Researcher: How does a nanobody grip a mostly helical surface where aromatic rings sit beside both acidic and basic side chains? The target is a winged helix-turn-helix domain-containing protein from Desulfobulbaceae.

Target: MKKLRSSCMVPPECCVVIEMEKGARLGFRKAVLLQEIEALGSVKQAARVSKIEHSHAQELIREMNRCFTKPLVSYPQVAAPDDHASLTPYGAQMVSTYWKQFEPIWLSILEERARHY

Starting nanobody: QVQLQESGGGLVQPGGSLRLSCAASGSILRIYLMGWYRQAPGKQRELVAAINIFGLTDYADSVKGRFTISRDNAKNTVYLQMNSLKPEDTAVYYCTAYSRDERRNYWGQGTQVTVSS

Modelled complex:
């Protein structure tokens, strides 16, 4: 896992990106989508919370499953993939790693904002 | 373990308003997603509204424009403001919370909302 970059001075979308050895990247939007899939068990519902089109969410998942060392999202074989989904153990590890790097930085930003308003 | 306490349900006339509250307590470790599901007699449980820790929300189509979800991260409390209530909104409303660290959803016991003349 490559060194994290923390250059965000504005919205959380820019605060943290995890870059893997082969150039695979996990940023805020992908991390949110993955977390919503785990929480809701559905790509369709996760896409709605993430404010993206269902087809775009499927494209992002295909990209992540192809570009990372192991797949991040799995589907049950007996049901339509977009209706039921979960994170693989590797996907859960990647999302957990992302939040561990993101949270201290974002909390610091929120504390600074609270002091000025 | 997380415990969820719902309040605010009751009987209201059509067109009226109610505000549901749900506080999470216990092992409060990074509650990522909070929300409300509802289930009417003889019907399947459906997602009404969800809000993640960043303030991103989703609503069932049937409640958009009438219901507003919000959360207070400092109190680990989620609120559902229900306006312009219809008889079709009559259901038991269940609070949910997803704990990222446990990778587990918790459910409240439910609160009855009845919209009737």
């Amino acid at each position: 896992m490559k060194k994290l970059r923390s250059s965000c001075m504005v919205p959380p979308e820019c605060c943290v990106v995890i870059e893997m050895e082969k150039g695979a990247r996990l940023g805020f939007r992908k991390a949110v989508l993955l977390q919503e899939i785990e929480a809701l068990g559905s790509v369709k519902q996760a896409a709605r919370v993430s404010k993206i089109e269902h087809s775009h969410a499927q494209e992002l998942i295909r990209e992540m499953n192809r570009c990372f060392t192991k797949p991040l999202v799995s589907y049950p074989q007996v049901a339509a993939p977009d209706d039921h989904a979960s994170l693989t153990p590797y996907g859960a590890q990647m999302v957990s790693t992302y939040w561990k790097q993101f949270e201290p930085i974002w909390l610091s930003i929120l504390e600074e904002r609270a002091r000025h308003y | 373990q997380v415990q969820l306490q719902e309040s605010g349900g009751g009987l209201v006339q059509p067109g009226g308003s109610l505000r549901l509250s749900c506080a999470a307590s216990g092992s409060i470790l990074r509650i990522y997603l909070m929300g409300w599901y509802r289930q009417a007699p003889g019907k399947q449980r459906e997602l009404v509204a969800a809000i993640n820790i960043f303030g991103l929300t989703d609503y069932a189509d049937s409640v958009k424009g009438r219901f507003t979800i919000s959360r207070d991260n400092a109190k680990n409390t989620v609120y559902l403001q229900m306006n312009s209530l219809k008889p079709e909104d009559t259901a038991v409303y269940y609070c949910t919370a997803y704990s990222r660290d446990e990778r587990r959803n918790y459910w409240g016991q439910g609160t009855q909302v009845t919209v009737s003349s």

Modeller: It has to cover nonpolar surface while giving nearby charges suitable partners. Every structure and binding outcome here is computed rather than measured. Numbering is sequential along each chain, not an antibody scheme.

Researcher: Does changing binder Phe54 to Trp and Asp58 to His, both in CDR2, tighten binding over the start?

Modeller: No, predicted binding is weaker, with no reliable pose. Phe54 ordinarily rests against target Phe28, Val32, Trp99 and Phe102, while Asp58 pairs with target Arg48. Added bulk or lost charge could be responsible.

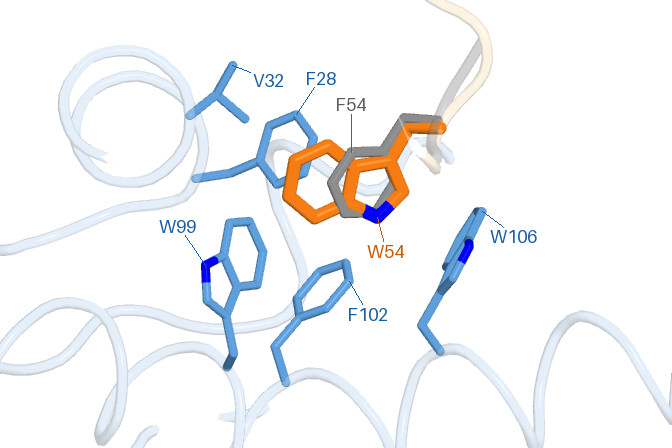
Phe54 to Trp on the earlier pose near target Phe28, Trp99 and Phe102, with the old side chain gray, the new orange and the target blue. In every panel, a dashed line is a polar contact in that particular model; only those that persist from model to model count as bonds in the text.

Researcher: Describe how Arg100 to Lys, in CDR3, compares with the running best.

Modeller: It is predicted to bind more tightly and is carried forward. Both side chains touch target Gln35 and Trp99 and form a salt bridge with target Glu103, so the contacts don't explain the gain.

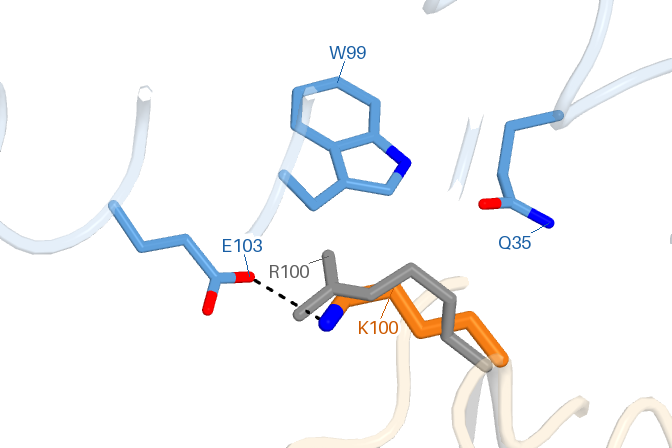
Arg100 to Lys beside target Gln35, Trp99 and Glu103.

Researcher: Would skipping Tyr32 to Phe in CDR1 with Leu56 to Met in CDR2 mean missing a better binder?

Modeller: Yes, predicted binding improves, and both edits stay. Without its hydroxyl, the ring loses a hydrogen bond to target Glu36 but adds contact with target Val32 and Trp99. Met56 settles against target Val49 and Ser50, where leucine only grazes the surface. Better nonpolar packing may explain the gain, though neither edit is isolated.

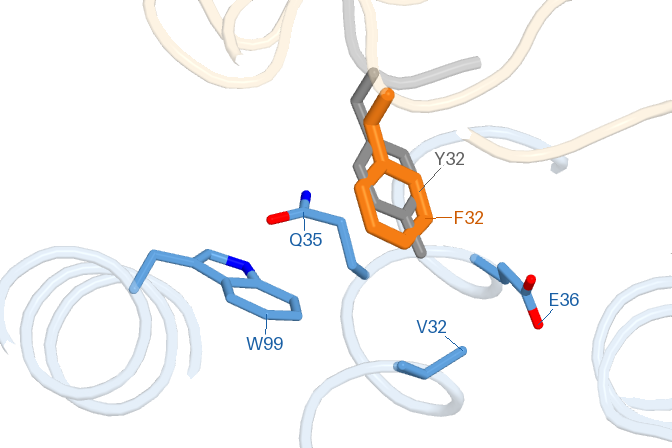
Tyr32 to Phe among target Val32, Gln35, Glu36 and Trp99.

Researcher: Before I order Phe54 to Arg with Thr57 to Tyr in CDR2, does it hurt binding?

Modeller: Yes, predicted binding suffers greatly, and no dependable pose emerges. Arginine likely suits Phe54's aromatic patch poorly, a patch that now includes target Trp106. Binder Thr57 makes a backbone hydrogen bond with target Lys51, and its share of the loss is unclear.

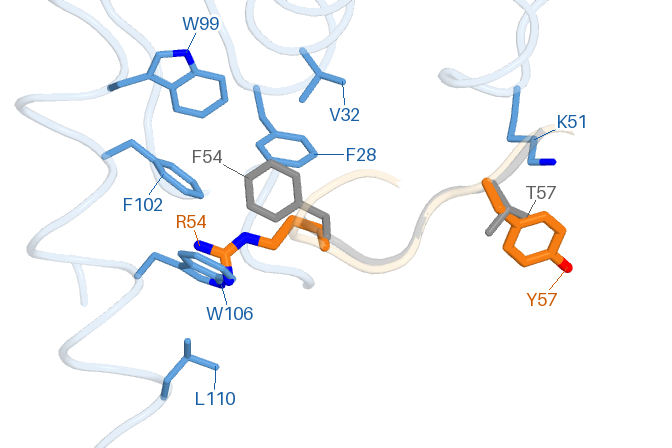
Phe54 to Arg and Thr57 to Tyr on the earlier pose, near target Phe28, Lys51 and Trp106.

Researcher: Does reverting binder Phe32 to Tyr and Lys100 to Arg give tighter binding?

Modeller: No, modelled binding is about the same, so the running best stands. Tyr32 regains its hydrogen bond to target Glu36, and Arg100 touches target Gln35, which binder Tyr98 releases. Only Met56 now differs from the start, suggesting that it contributes and that lysine's advantage depends on context.

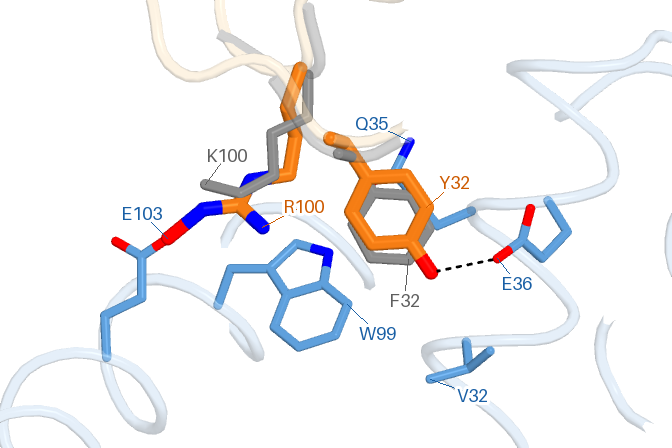
Phe32 to Tyr and Lys100 to Arg near target Gln35, Glu36 and Glu103.

Researcher: How does the design with binder Phe32 to Val and Asp58 to Asn compare?

Modeller: It is expected to bind far more weakly and cannot be placed reliably. Valine probably falls short of the ring's contacts, and neutral asparagine cannot keep the salt bridge to target Arg48.

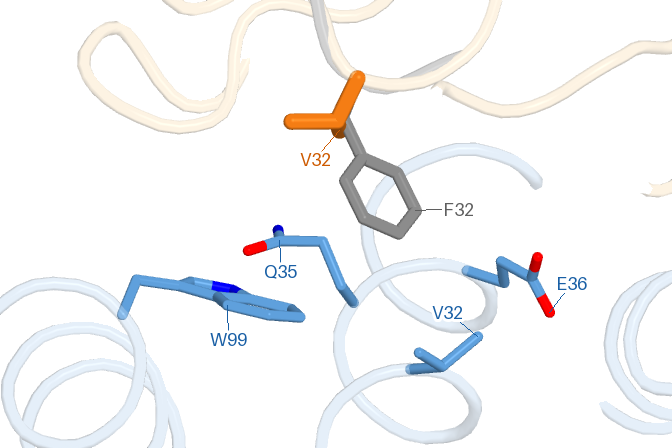
Phe32 to Val on the earlier pose, near target Val32, Gln35 and Trp99.

Researcher: I'm tempted to drop binder Phe54 to Trp with Arg103 to Asn. Would I miss an improvement?

Modeller: No, predicted binding declines sharply, leaving the pose uncertain. Arg103, in CDR3, pairs with target Glu38 and touches target Ala92. Losing that charge may compound an awkward fit for tryptophan.

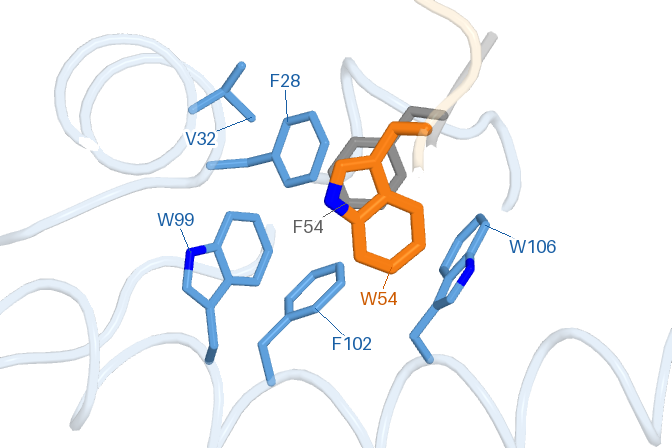
Phe54 to Trp among target Phe28, Trp99, Phe102 and Trp106.

Researcher: Does Tyr98 to Trp with Asn105 to Thr, both in CDR3, hurt binding?

Modeller: Yes, severely in the prediction. Trp98 still lies against target Gln35, Glu38 and Ala39 but lacks tyrosine's hydrogen bond to that glutamine. Thr105 loses the hydrogen bond to target Ala39's backbone, and binder Leu33 and Met56 also lose packing. A larger ring apparently cannot compensate.

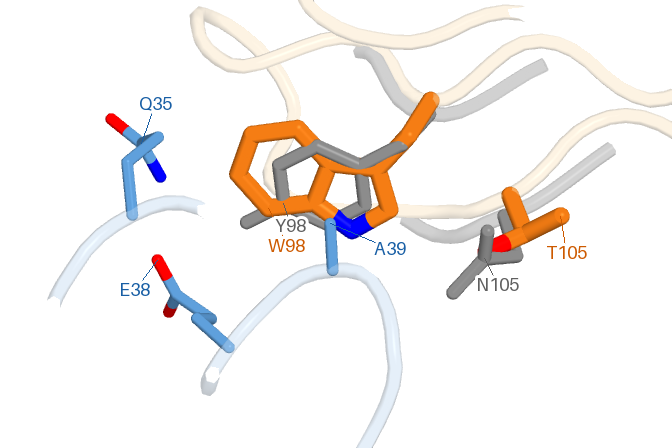
Tyr98 to Trp and Asn105 to Thr beside target Gln35, Glu38 and Ala39.

Researcher: Does binder Phe54 to Ile alone bind more tightly?

Modeller: No, far less tightly, as modelled. Isoleucine keeps target Phe28 and Trp106 but loses Val32, Trp99 and Phe102, and binder Met56 leaves target Val49. Being hydrophobic seems insufficient, as a broad, flat ring spans this patch better than a branched chain.

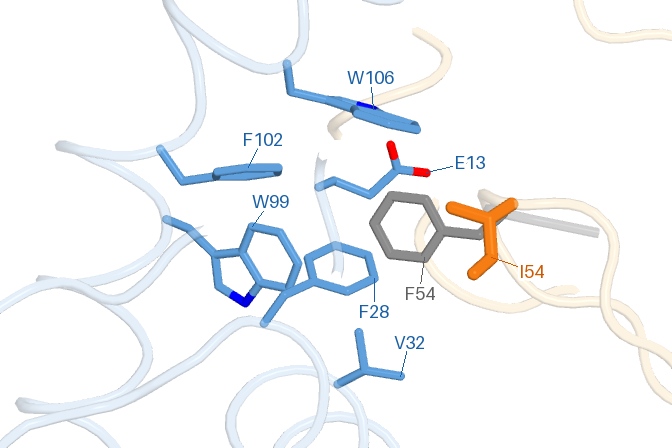
Phe54 to Ile among target Phe28, Val32, Trp99, Phe102 and Trp106.

Researcher: Describe how binder Asp58 to Gln compares.

Modeller: Computed binding is much weaker, without a trustworthy pose. Aspartate sits against target Arg48 and Val49 and complements the arginine's charge. Glutamine is longer and neutral, so this single edit suggests that the short acid matters.

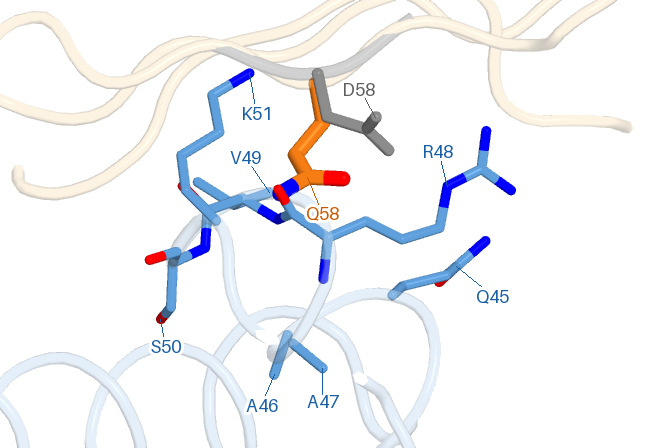
Asp58 to Gln on the earlier pose, near target Arg48 and Val49.

Researcher: Would leaving out binder Asn105 to Phe cost me a better design?

Modeller: No, predicted binding falls steeply and the placement is unresolved. Phenylalanine's side chain cannot replace the hydrogen bond to target Ala39's backbone. Threonine loses it too, which points to a need for the amide.

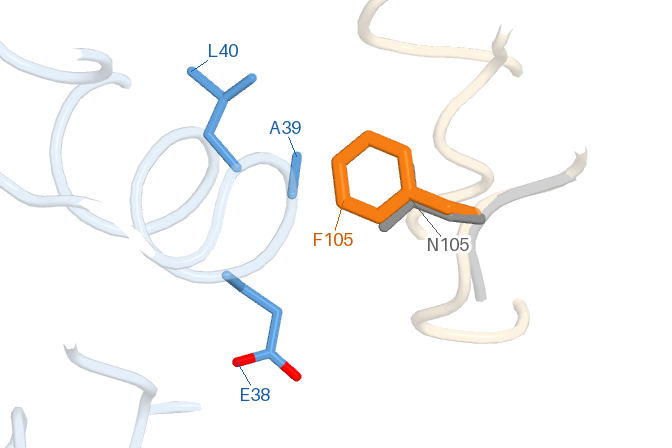
Asn105 to Phe on the earlier pose, near target Glu38, Ala39 and Leu40.

Researcher: Before Asn52 to Gly in CDR2 goes on the order sheet, does it harm binding?

Modeller: Yes, the predicted loss is large, with no settled pose. Glycine removes the side chain that hydrogen-bonds to target Glu36 and may also loosen the loop.

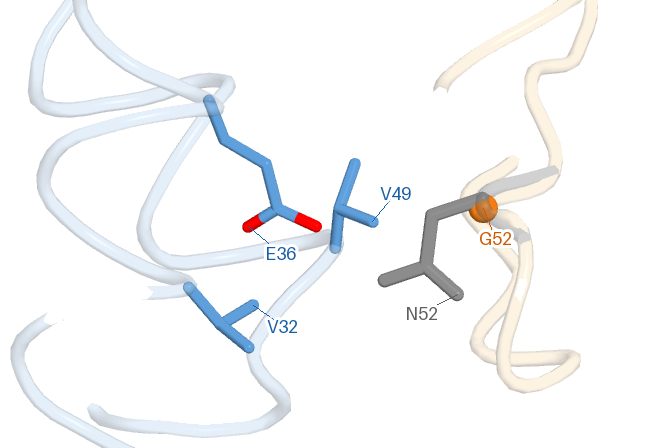
Asn52 to Gly on the earlier pose, near target Val32, Glu36 and Val49.

Researcher: Does binder Phe54 to Leu with Asp58 to Ile tighten binding?

Modeller: No, it is predicted to be far weaker, and its geometry is uncertain. The design gives up both the ring in the aromatic patch and the charge facing target Arg48. Earlier single edits suggest either loss could suffice.

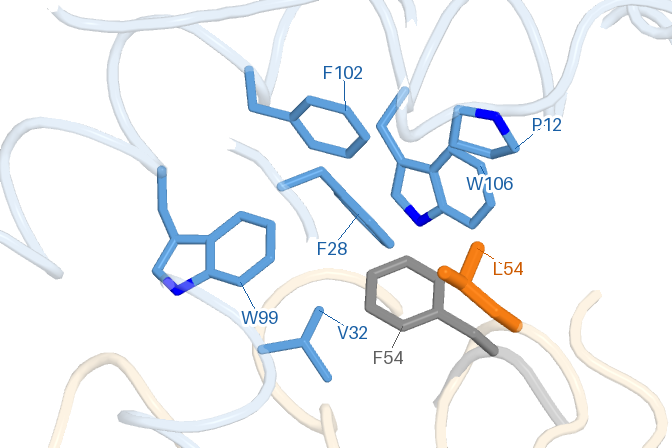
Phe54 to Leu near target Phe28, Trp99, Phe102 and Trp106.

Researcher: How does Ile53 to Val in CDR2 with Tyr98 to Arg in CDR3 compare?

Modeller: Expected binding is much weaker, with no convincing pose. Ile53 touches target Trp106, which valine may not reach. Arginine may fit worse than a ring against target Gln35, Glu38 and Ala39, despite the nearby acid.

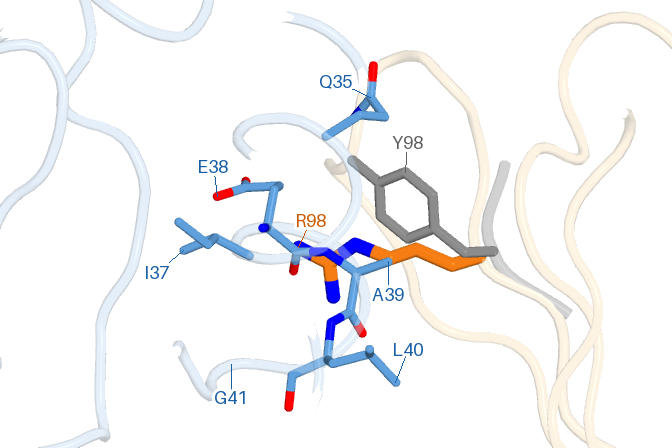
Tyr98 to Arg on the earlier pose, near target Gln35, Glu38 and Ala39.

Researcher: If I drop Tyr98 to His with Ser99 to Asp in CDR3, do I miss a better binder?

Modeller: Yes, it is predicted to bind better and becomes the running best. His98 preserves tyrosine's packing and hydrogen bond to target Gln35, while binder position 99 makes no lasting contact either way. Binder Lys100 gains packing against target Gln35, and binder Arg103 against target Glu38. The loop may sit better, through either edit or both.

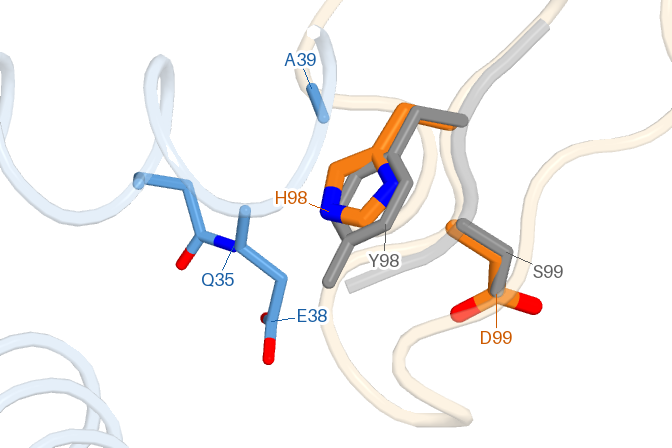
Tyr98 to His and Ser99 to Asp with target Gln35, Glu38 and Ala39.

Researcher: Does Arg30 to Gly in CDR1 with Gly55 to Leu in CDR2 hurt?

Modeller: No, it is essentially neutral in the prediction, and neither edit is kept. Neither position holds a steady contact before or after, although Arg30 pairs with target Glu103 in the starting design.

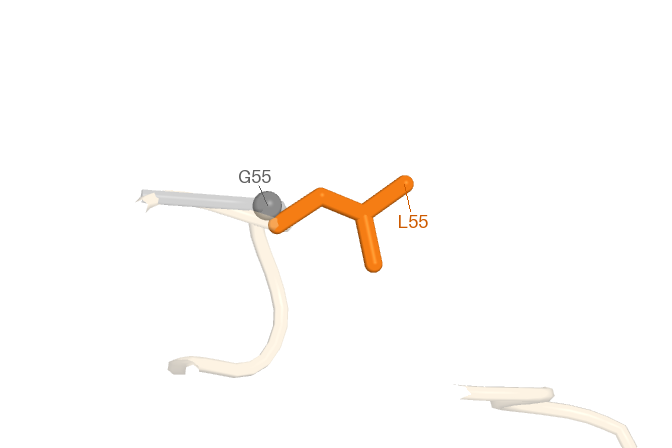
Gly55 to Leu, with no target residue near enough to draw.

Researcher: Does Leu33 to Ser in CDR1 with Phe54 to Trp in CDR2 bind more tightly?

Modeller: No, predicted binding is weaker. Leucine covers target Ala39 and Leu40, whereas serine only brushes target Glu36 and Ala39. Trp54 keeps the aromatic contacts but trades target Val32 for Glu13. Either loss of nonpolar contact could matter.

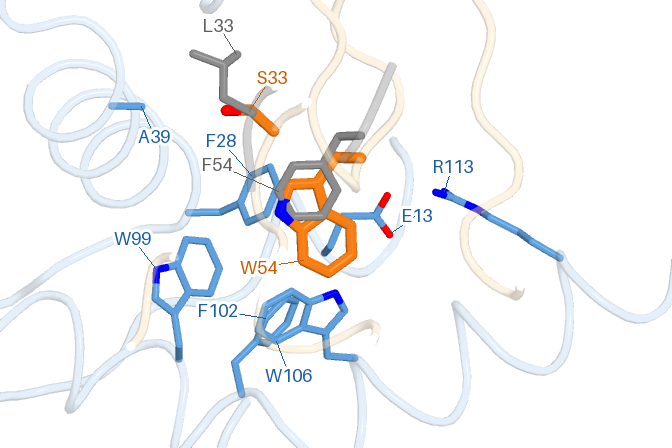
Phe54 to Trp and Leu33 to Ser near target Glu13, Phe28, Ala39 and Trp99.

Researcher: Which design is best overall?

Modeller: The one combining Tyr32 to Phe, Leu56 to Met, Tyr98 to His, Ser99 to Asp and Arg100 to Lys. It has a confidently modelled interface and far better predicted binding than the start.

Final nanobody: QVQLQESGGGLVQPGGSLRLSCAASGSILRIFLMGWYRQAPGKQRELVAAINIFGMTDYADSVKGRFTISRDNAKNTVYLQMNSLKPEDTAVYYCTAHDKDERRNYWGQGTQVTVSS

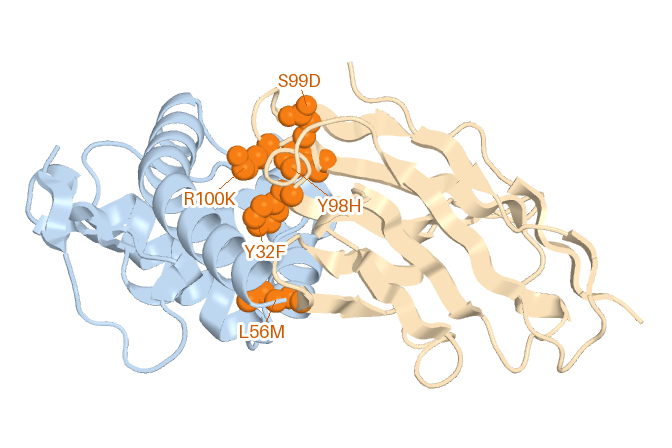
The final complex, with the target pale blue, the binder pale orange and side chains that differ from the start as orange spheres.

Researcher: What does this target want from a binder?

Modeller: The predictions favor binder Phe54 in the aromatic patch, an acidic Asp58 facing target Arg48, and the amides of binder Asn52 and Asn105 bonding to target Glu36 and Ala39's backbone. Single edits support each of these.

Less directly, they favor nonpolar side chains at binder positions 32, 33 and 56, a hydrogen-bonding ring at 98, and positive charges at 100 and 103, facing target Glu103 and Glu38 respectively. They argue against neutralizing binder Asp58, removing those amides, or replacing binder Phe54 with an aliphatic or charged residue. Every design with tryptophan there also fares worse, though always alongside another edit.